# Side-chain swaps in an antibody Fv against a DUF4926 protein

The target is a bacterial DUF4926 domain-containing protein.

Target sequence: MKFEPYTDVALTCDLPKHRLKRGDIVKLVDRHIAADGTESYSIEVFNAVGDTIAVTIVPASALEALREDEVFCARPLNLA

Starting Fv, numbered sequentially along each chain: VH: QITLKESGPTLVKPTQTLTLTCTFSGFSLSTSDGVTSWIRQPPGKALEWLASIYSRDIKVYNPSLKSRLTVTKDTSKNQVVLTMTNMDPVDTATYYCARGELGMNDYWGQGTLVTVSS VL: DIQMTQSPSSLSTSVGDRVTITCRASQDIDIFLAWYQQKPGKAPKLLIYDATTLQSGVASRFSGSGSGTDFTFTISSLQPEDVATYFCQQYLDQPYTFGQGTKLEIK

Co-folded model of the target and the binder:
Amino acid sequence: MKFEPYTDVALTCDLPKHRLKRGDIVKLVDRHIAADGTESYSIEVFNAVGDTIAVTIVPASALEALREDEVFCARPLNLA
Amino acid sequence: QITLKESGPTLVKPTQTLTLTCTFSGFSLSTSDGVTSWIRQPPGKALEWLASIYSRDIKVYNPSLKSRLTVTKDTSKNQVVLTMTNMDPVDTATYYCARGELGMNDYWGQGTLVTVSS
Amino acid sequence: DIQMTQSPSSLSTSVGDRVTITCRASQDIDIFLAWYQQKPGKAPKLLIYDATTLQSGVASRFSGSGSGTDFTFTISSLQPEDVATYFCQQYLDQPYTFGQGTKLEIK
């Protein structure tokens, strides 16, 4: 699946290393296509006040477009 | 064809602010995707990533140095600028600018040695 | 932070020999590992990215393997011009981190 750069998308799975869960909103900041055609994206994750809390790489399958039938919610980070 | 060149002072006194400029030739920062990074190497030691700036002006910093670093981009001059405050002799290193994707770098400047001493 | 540990720290071998250098990540980094060559006084040169993909213009005697936490860099037949320090870098997570390097010399 192809995503537009610099757009917001949602996670399709948890990323426990980064305290992220399915449905969390992330910003695409870079795109990579491996030699075998596998697509990966660098994502930037912000907390609710706009601080960057992680920058990592996920496969394209870990991302999905935002939908018109969704609303944003604030989710507290559960880990310290 | 694509080249990067670091410029700035080679000698800095402790507590001073270092400003380094990376000038690009062979492509335009305003029209190109990719990530520009600043990376340093103390003499005889491992490389250390300092900061990166993306084409849409997204900036990320090594958390251990974040309070001391600022990276900016001037697309009209085709330049990326690093500022590092409160320099200390342990910051003596060769400073590189580099460019690539995903945090790995396939284009590097030649590097500039910055010595911090009184 | 993800720590990268290389082995060995130095290696002396003969022209034509097979060279193997390993890199271990403290956490799973998938394939997001690069290998660089650095000659004295020069900037690093990217040889391999995504663990196994040879960078354009790099000689085919260089190769990489592995995924997850254990990675291997190989020179199939050492040439005189391969005298350098080699190091890995993870780029899965910031801060990006580098191995301490392996100094390669010819006997």
């Amino acid at each position: 699946m192809k995503f537009e750069p610099y757009t917001d998308v949602a996670l399709t799975c948890d990323l426990p290393k980064h305290r992220l869960k399915r449905g969390d909103i992330v910003k695409l900041v870079d795109r990579h296509i491996a030699a075998d055609g596998t697509e990966s994206y660098s994502i930037e994750v912000f907390n609710a006040v706009g601080d960057t809390i992680a920058v990592t790489i996920v496969p394209a399958s870990a991302l999905e477009a935002l939908r018109e039938d969704e609303v944003f919610c604030a989710r507290p980070l559960n880990l310290a | 064809q694509i080249t990067l060149k670091e410029s700035g002072p080679t000698l800095v006194k402790p507590t001073q602010t270092l400003t380094l400029t990376c000038t690009f030739s062979g492509f335009s920062l305003s029209t190109s995707d990719g990530v520009t990074s600043w990376i340093r190497q103390p003499p005889g030691k491992a490389l250390e990533w300092l900061a990166s700036i993306y084409s849409r002006d997204i900036k990320v910093y090594n958390p251990s140095l974040k309070s001391r670093l600022t990276v900016t981009k001037d697309t009209s001059k085709n330049q990326v600028v690093l500022t590092m405050t409160n320099m200390d002799p342990v910051d003596t290193a060769t400073y590189y600018c580099a460019r690539g994707e995903l945090g790995m770098n396939d284009y590097w400047g030649q590097g500039t040695l910055v010595t911090v001493s009184s | 932070d993800i720590q990268m540990t290389q082995s060995p720290s130095s290696l002396s071998t003969s022209v034509g020999d097979r060279v193997t250098i390993t890199c271990r990540a403290s956490q799973d980094i998938d394939i997001f590992l690069a290998w660089y060559q650095q000659k004295p006084g020069k900037a690093p040169k990217l040889l391999i990215y995504d663990a196994t993909t040879l960078q354009s213009g790099v000689a085919s005697r260089f190769s990489g393997s592995g995924s997850g936490t254990d990675f291997t860099f190989t020179i199939s037949s050492l040439q005189p011009e391969d005298v350098a320090t080699y190091f890995c870098q993870q780029y899965l997570d910031q801060p990006y981190t580098f191995g301490q390097g392996t100094k390669l010399e010819i006997k």

All structures here are computer models, and the binding effects are predicted from them rather than measured.

## VH L102N

VH Leu102, in CDR-H3, rests against target Asp30, His32 and Ile57. Does swapping it for asparagine weaken or strengthen the grip?

Prediction: Strengthens it. This variant becomes the reference, the design that further swaps build on and are compared with.

VH Asn102 leaves target Ile57 but hydrogen-bonds to His32, Ser42 and the Arg31 backbone, while its own backbone bonds to target Asp30. A compact amide probably suits these polar surroundings better than a hydrocarbon.

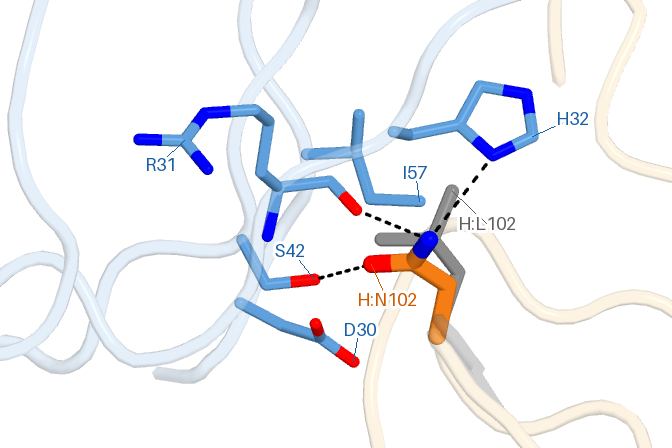
VH L102N, with the old side chain gray, the new one orange, and target Asp30, Arg31, His32, Ser42 and Ile57 blue. Dashes in these pictures mark polar contacts in a single prediction; the description keeps to bonds found in a majority of the models.

## VH E101R and VL Q94V

VH Glu101 only grazes target Asp30 and Arg31. VL Gln94, in CDR-L3, lies against target Val55, their backbones hydrogen-bonded. Do arginine and valine, respectively, reduce affinity?

Prediction: No, they raise it greatly, and both enter the reference.

VH Arg101 forms a salt bridge with target Asp30 and bonds to the Arg31 backbone, while VL Val94 preserves the glutamine's contacts. VH Val60 now meets target Val55, and VL Phe32 meets target His32, which loses its bond to VH Asn102. Turning a like charge into an opposite one is a plausible cause, though neither swap is tested alone.

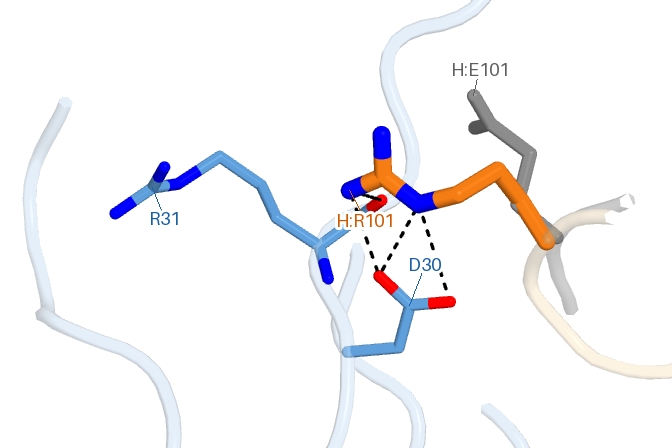
VH E101R beside target Asp30 and Arg31.

## VH I58T

VH Ile58, in CDR-H2, nestles against target Tyr6, Lys27 and Val29. Threonine here: gain, loss, or wash?

Prediction: Loss. The reference stands.

VH Thr58 trades those contacts for packing and a hydrogen bond with target Glu44, and VH Asn102 loses its bond to target Arg31. The new polar contact apparently cannot repay the lost nonpolar packing.

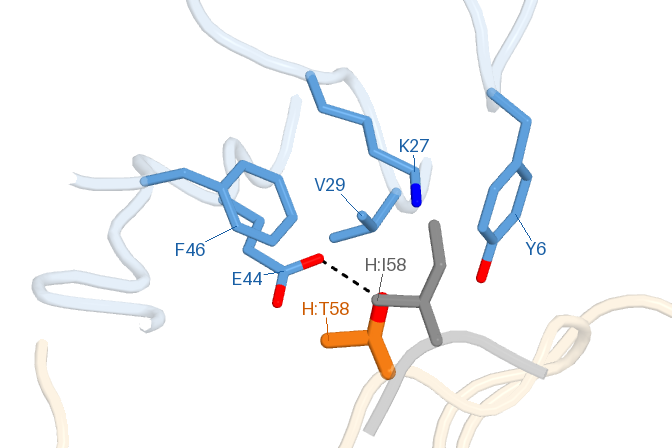
VH I58T among target Tyr6, Lys27, Val29 and Glu44.

## VL D93N

VL Asp93, in CDR-L3, makes a salt bridge with target Lys17 and hydrogen bonds with His18 and Thr56. Does asparagine improve binding, or is it a liability?

Prediction: It is a serious liability.

Of those partners, VL Asn93 keeps only target Thr56, and VL Gln27 also loses a bond to target Lys17. Asparagine has nearly the shape of aspartate, so the missing charge is the likely cause.

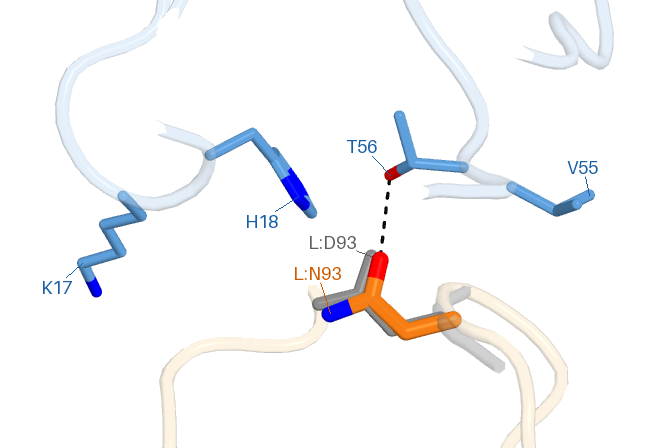
VL D93N with target Lys17, His18 and Thr56.

## VL F32L and VL D50H

VL Phe32, in CDR-L1, leans on target His32 and Ile57. VL Asp50, in CDR-L2, touches and hydrogen-bonds to the same histidine. Do leucine and histidine, respectively, loosen or tighten the grip?

Prediction: They loosen it greatly.

The variant cannot be placed reliably on the target, so no contacts explain the result. Disturbing both neighbours of target His32 may be responsible, but their effects cannot be separated.

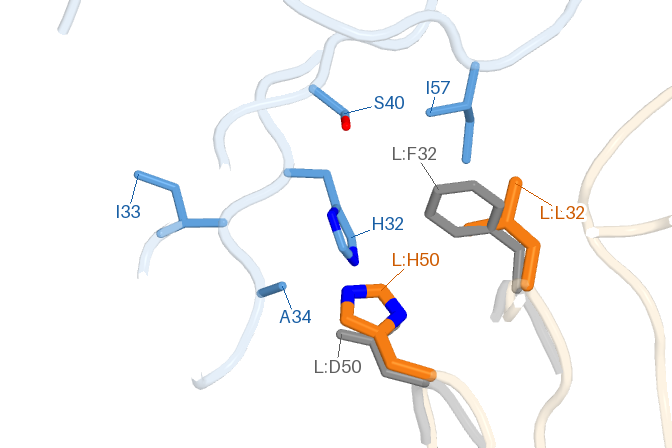
VL F32L and D50H laid onto the reference pose, near target His32, Ala34 and Ile57.

## VH N102H

VH Asn102 sits against target Asp30 and His32, with hydrogen bonds to Asp30, Arg31 and Ser42. Does histidine reduce affinity?

Prediction: Yes, sharply.

VH His102 keeps the bond to target Ser42 and reaches Ile57, but gives up the rest. VL Leu92 and Val94 also lose their backbone pairing with target Ile57 and Val55. The ring may be too bulky to fit without shifting the neighbouring loop.

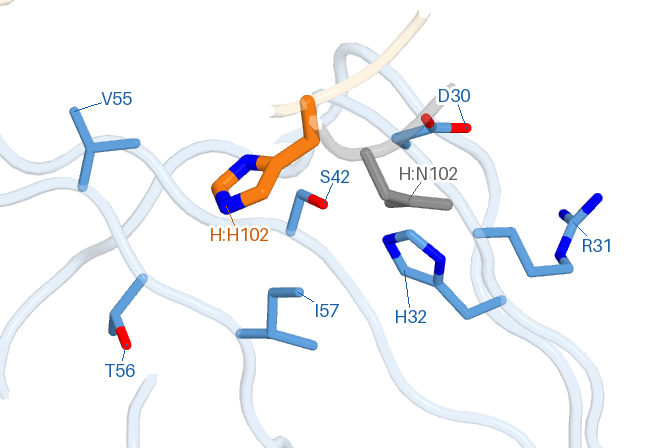
VH N102H with target Asp30, His32, Ser42, Val55 and Ile57.

## VL Y96W

VL Tyr96, in CDR-L3, just brushes target Val55. Is tryptophan a gain, a loss, or a wash?

Prediction: A gain, and the swap joins the reference.

VL Trp96 touches target Val55 just as lightly, so the contacts do not explain the improvement. The larger ring might support the antibody's own loops, but that is conjecture.

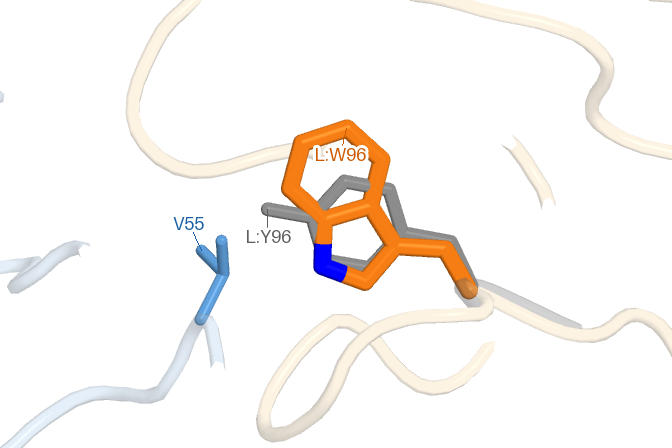
VL Y96W near target Val55.

## VL D93S

VL Asp93 still engages target Lys17, His18 and Thr56. Does serine help binding or hinder it?

Prediction: It hinders binding.

VL Ser93 merely skims target His18, Val55 and Thr56, and VL Asp50 no longer rests against target His32. A short, neutral hydroxyl seems unable to stand in for the carboxylate.

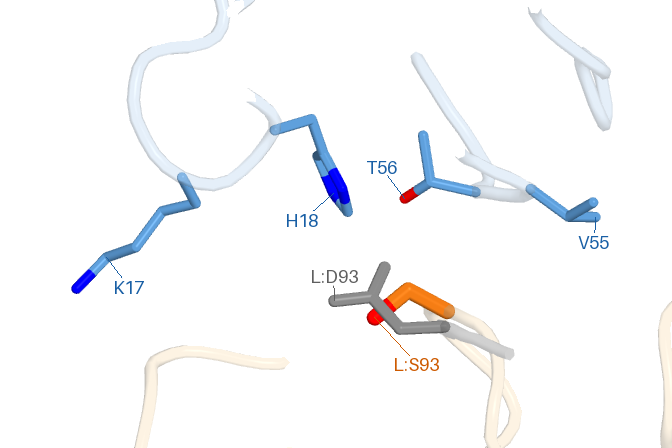
VL D93S with target Lys17, His18, Val55 and Thr56.

## VL Y91W

VL Tyr91, in CDR-L3, hardly reaches target Ile57. Would tryptophan weaken or strengthen the hold?

Prediction: Weaken it.

VL Trp91 does settle against target His32 and Ile57. However, VH Asn102 and VL Phe32 lose their packing with that histidine, as does VH Arg101 with target Asp30. The bigger ring probably crowds a site that is already well occupied.

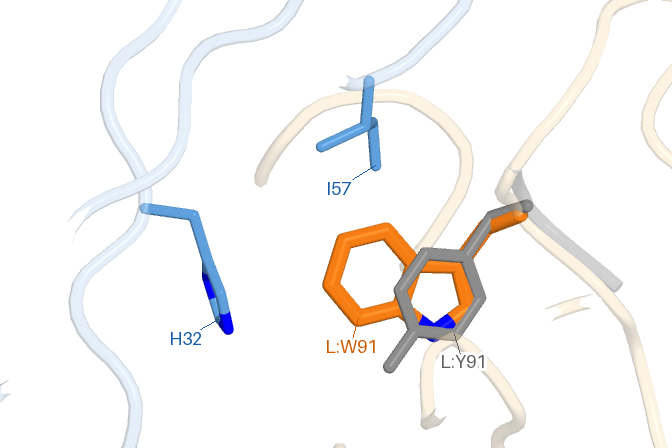
VL Y91W beside target His32 and Ile57.

## VH R56K

VH Arg56, in CDR-H2, lies against target Tyr6. Does lysine lower affinity?

Prediction: No, it leaves it about as is. The reference keeps arginine.

VH Lys56 makes the same contact, suggesting that either long, positive side chain can serve beside this aromatic ring.

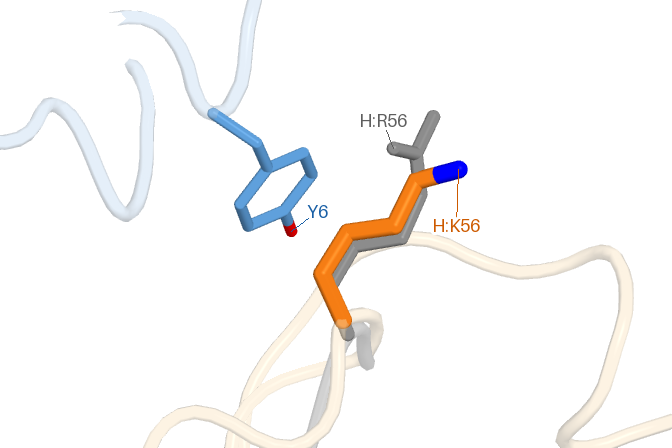
VH R56K next to target Tyr6.

## VH Y54A and VH I58T

In CDR-H2, VH Tyr54 and Ile58 both cover target Tyr6 and Val29, and the isoleucine also meets target Lys27. Alanine and threonine together: gain, loss, or wash?

Prediction: A large loss.

VH Ala54 scarcely reaches target Tyr6, VH Thr58 only grazes target Glu44, and VH Asn102 loses its bond to target Arg31. Threonine alone costs less in the earlier reference, which suggests that removing the ring adds to the damage.

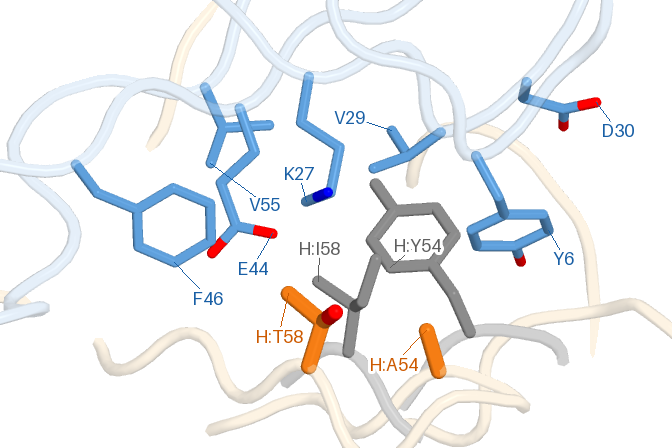
VH Y54A and I58T with target Tyr6, Lys27, Val29 and Glu44.

## VL D93I

VL Asp93 pairs its charge with target Lys17 and bonds to His18 and Thr56. Is isoleucine an improvement or a liability?

Prediction: A major liability.

No dependable bound arrangement emerges, so the new contacts are unknown. A branched hydrocarbon can form neither a salt bridge nor hydrogen bonds, which probably makes it a poor match for this polar patch.

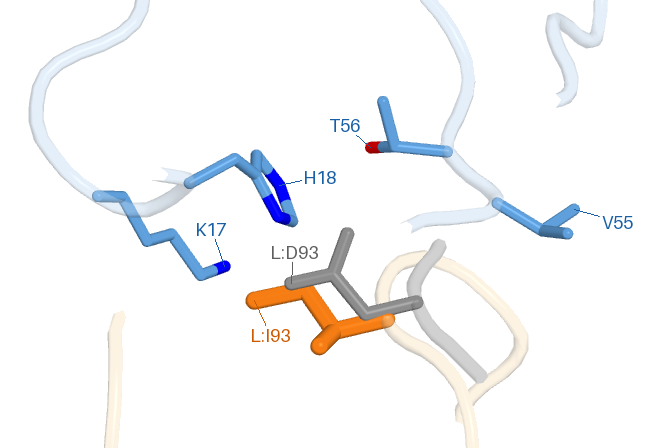
VL D93I laid onto the reference pose, near target Lys17, His18 and Thr56.

## VL D50P

VL Asp50 lies against target His32 and hydrogen-bonds to it. Does proline weaken or strengthen the grip?

Prediction: Weakens it greatly.

VL Pro50 finds no lasting contact with the target. Other contacts shift, and VH Ser55 loses its backbone bond to target Tyr6. Removing the histidine's polar partner is a likely cause, and proline may also distort CDR-L2.

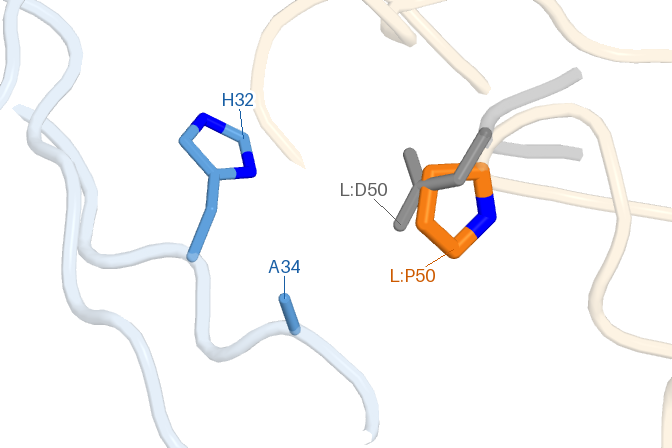
VL D50P near target His32 and Ala34.

## VH N102I

VH Asn102 contacts target Asp30, Arg31, His32 and Ser42. Does isoleucine reduce affinity?

Prediction: Yes, it reduces it.

VH Ile102 fits against target Val29, Asp30 and Ser42 but makes no hydrogen bonds to the target. A new bond from VH Tyr54 to target Glu44 evidently does not compensate. As with the original leucine, nonpolar bulk seems to leave polar groups unsatisfied.

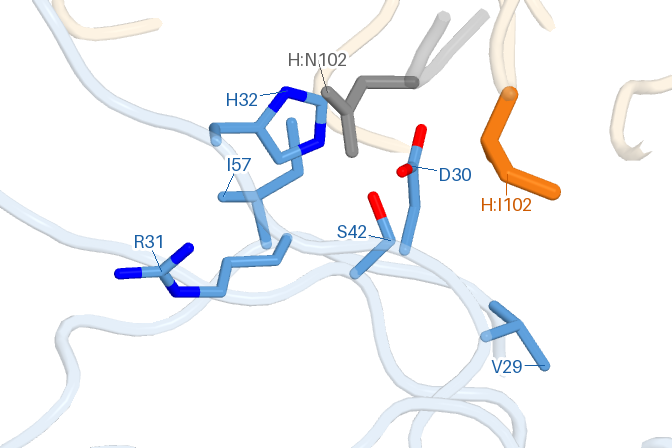
VH N102I among target Val29, Asp30, His32 and Ser42.

## VH Y54F and VH R101D

VH Tyr54 rests on target Tyr6 and Val29, while VH Arg101 forms its salt bridge with target Asp30. Phenylalanine and aspartate, respectively: gain, loss, or wash?

Prediction: A heavy loss.

VH Phe54 touches target Val29 and Asp30 but leaves Tyr6, and VH Asp101 puts a negative charge close to target Asp30. Repulsion is a plausible cause, although the lost tyrosine hydroxyl may contribute as well.

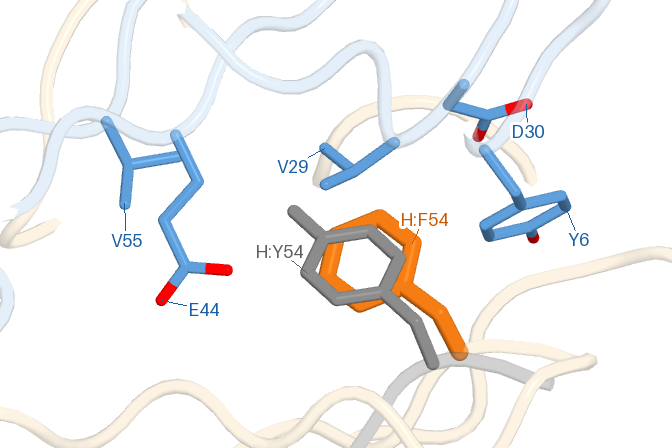
VH Y54F with target Tyr6, Val29 and Asp30.

## VH N102R

VH Asn102 bonds to target Ser42 and the Arg31 backbone while sitting against Asp30 and His32. Does arginine improve binding, or is it a liability?

Prediction: It is a severe liability.

VH Arg102 keeps the backbone bond to target Asp30 and gains a bond to His32, but loses Arg31 and Ser42 and forms no salt bridge. Packing by VH Arg101 and VL Asp50 also suffers. As with histidine, the side chain is probably too large.

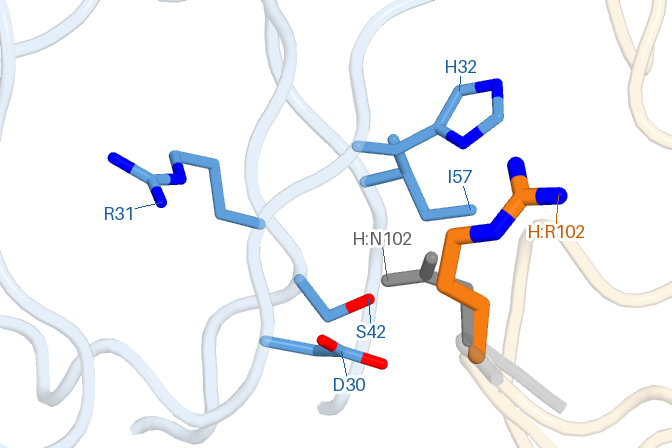
VH N102R with target Asp30, Arg31, His32 and Ser42.

## VL D93S and VL V94Y

VL Asp93 holds target Lys17, His18 and Thr56, and VL Val94 pairs with target Val55. Do serine and tyrosine, respectively, weaken or strengthen the grip?

Prediction: They weaken it, so the reference is unchanged.

VL Ser93 retains only target Thr56. VL Tyr94 keeps the backbone pairing and spreads across target Thr52, Ile53, Ala54 and Val55. Serine alone is also a loss, so the broader packing apparently fails to make up for the missing charge.

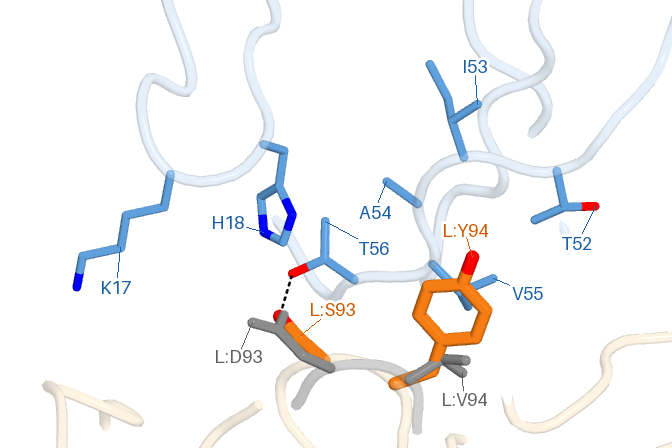
VL D93S and V94Y with target Lys17, His18 and Thr52 through Thr56.

## What this target wants from a binder

The best design carries VH E101R, VH L102N, VL Q94V and VL Y96W, and is predicted to bind far better than the starting Fv, with a confidently modelled interface.

Final Fv: VH: QITLKESGPTLVKPTQTLTLTCTFSGFSLSTSDGVTSWIRQPPGKALEWLASIYSRDIKVYNPSLKSRLTVTKDTSKNQVVLTMTNMDPVDTATYYCARGRNGMNDYWGQGTLVTVSS VL: DIQMTQSPSSLSTSVGDRVTITCRASQDIDIFLAWYQQKPGKAPKLLIYDATTLQSGVASRFSGSGSGTDFTFTISSLQPEDVATYFCQQYLDVPWTFGQGTKLEIK

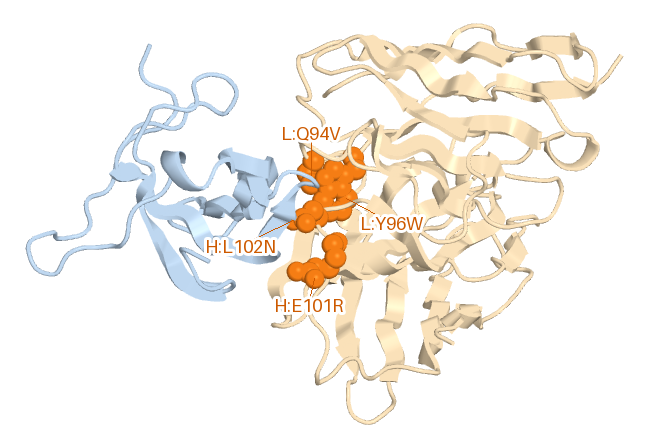
The final complex, with the target pale blue, the binder pale orange and the changed side chains as orange spheres.

The predictions favor complementary charges: arginine at VH 101 facing target Asp30, and aspartate at VL 93 facing target Lys17, His18 and Thr56. At VH 102 they favor a compact, polar asparagine that reaches target Ser42 and the Arg31 backbone. Target His32 is best served by VL Asp50, with VL Phe32 alongside.

They also favor aromatic and aliphatic packing from VH Tyr54 and Ile58 over target Tyr6 and Val29, while VH 56 accepts arginine or lysine. VL Leu92 and Val94 add packing and backbone bonds along the target strand from Val55 to Ile57. Tryptophan is preferred at VL 96, for unclear reasons.

The models argue against neutral residues at VL 93, bulky or hydrophobic ones at VH 102, threonine at VH 58, proline at VL 50, tryptophan at VL 91 and, judging from paired swaps, an acid at VH 101. On this surface, new contacts seldom pay when they displace well-matched ones.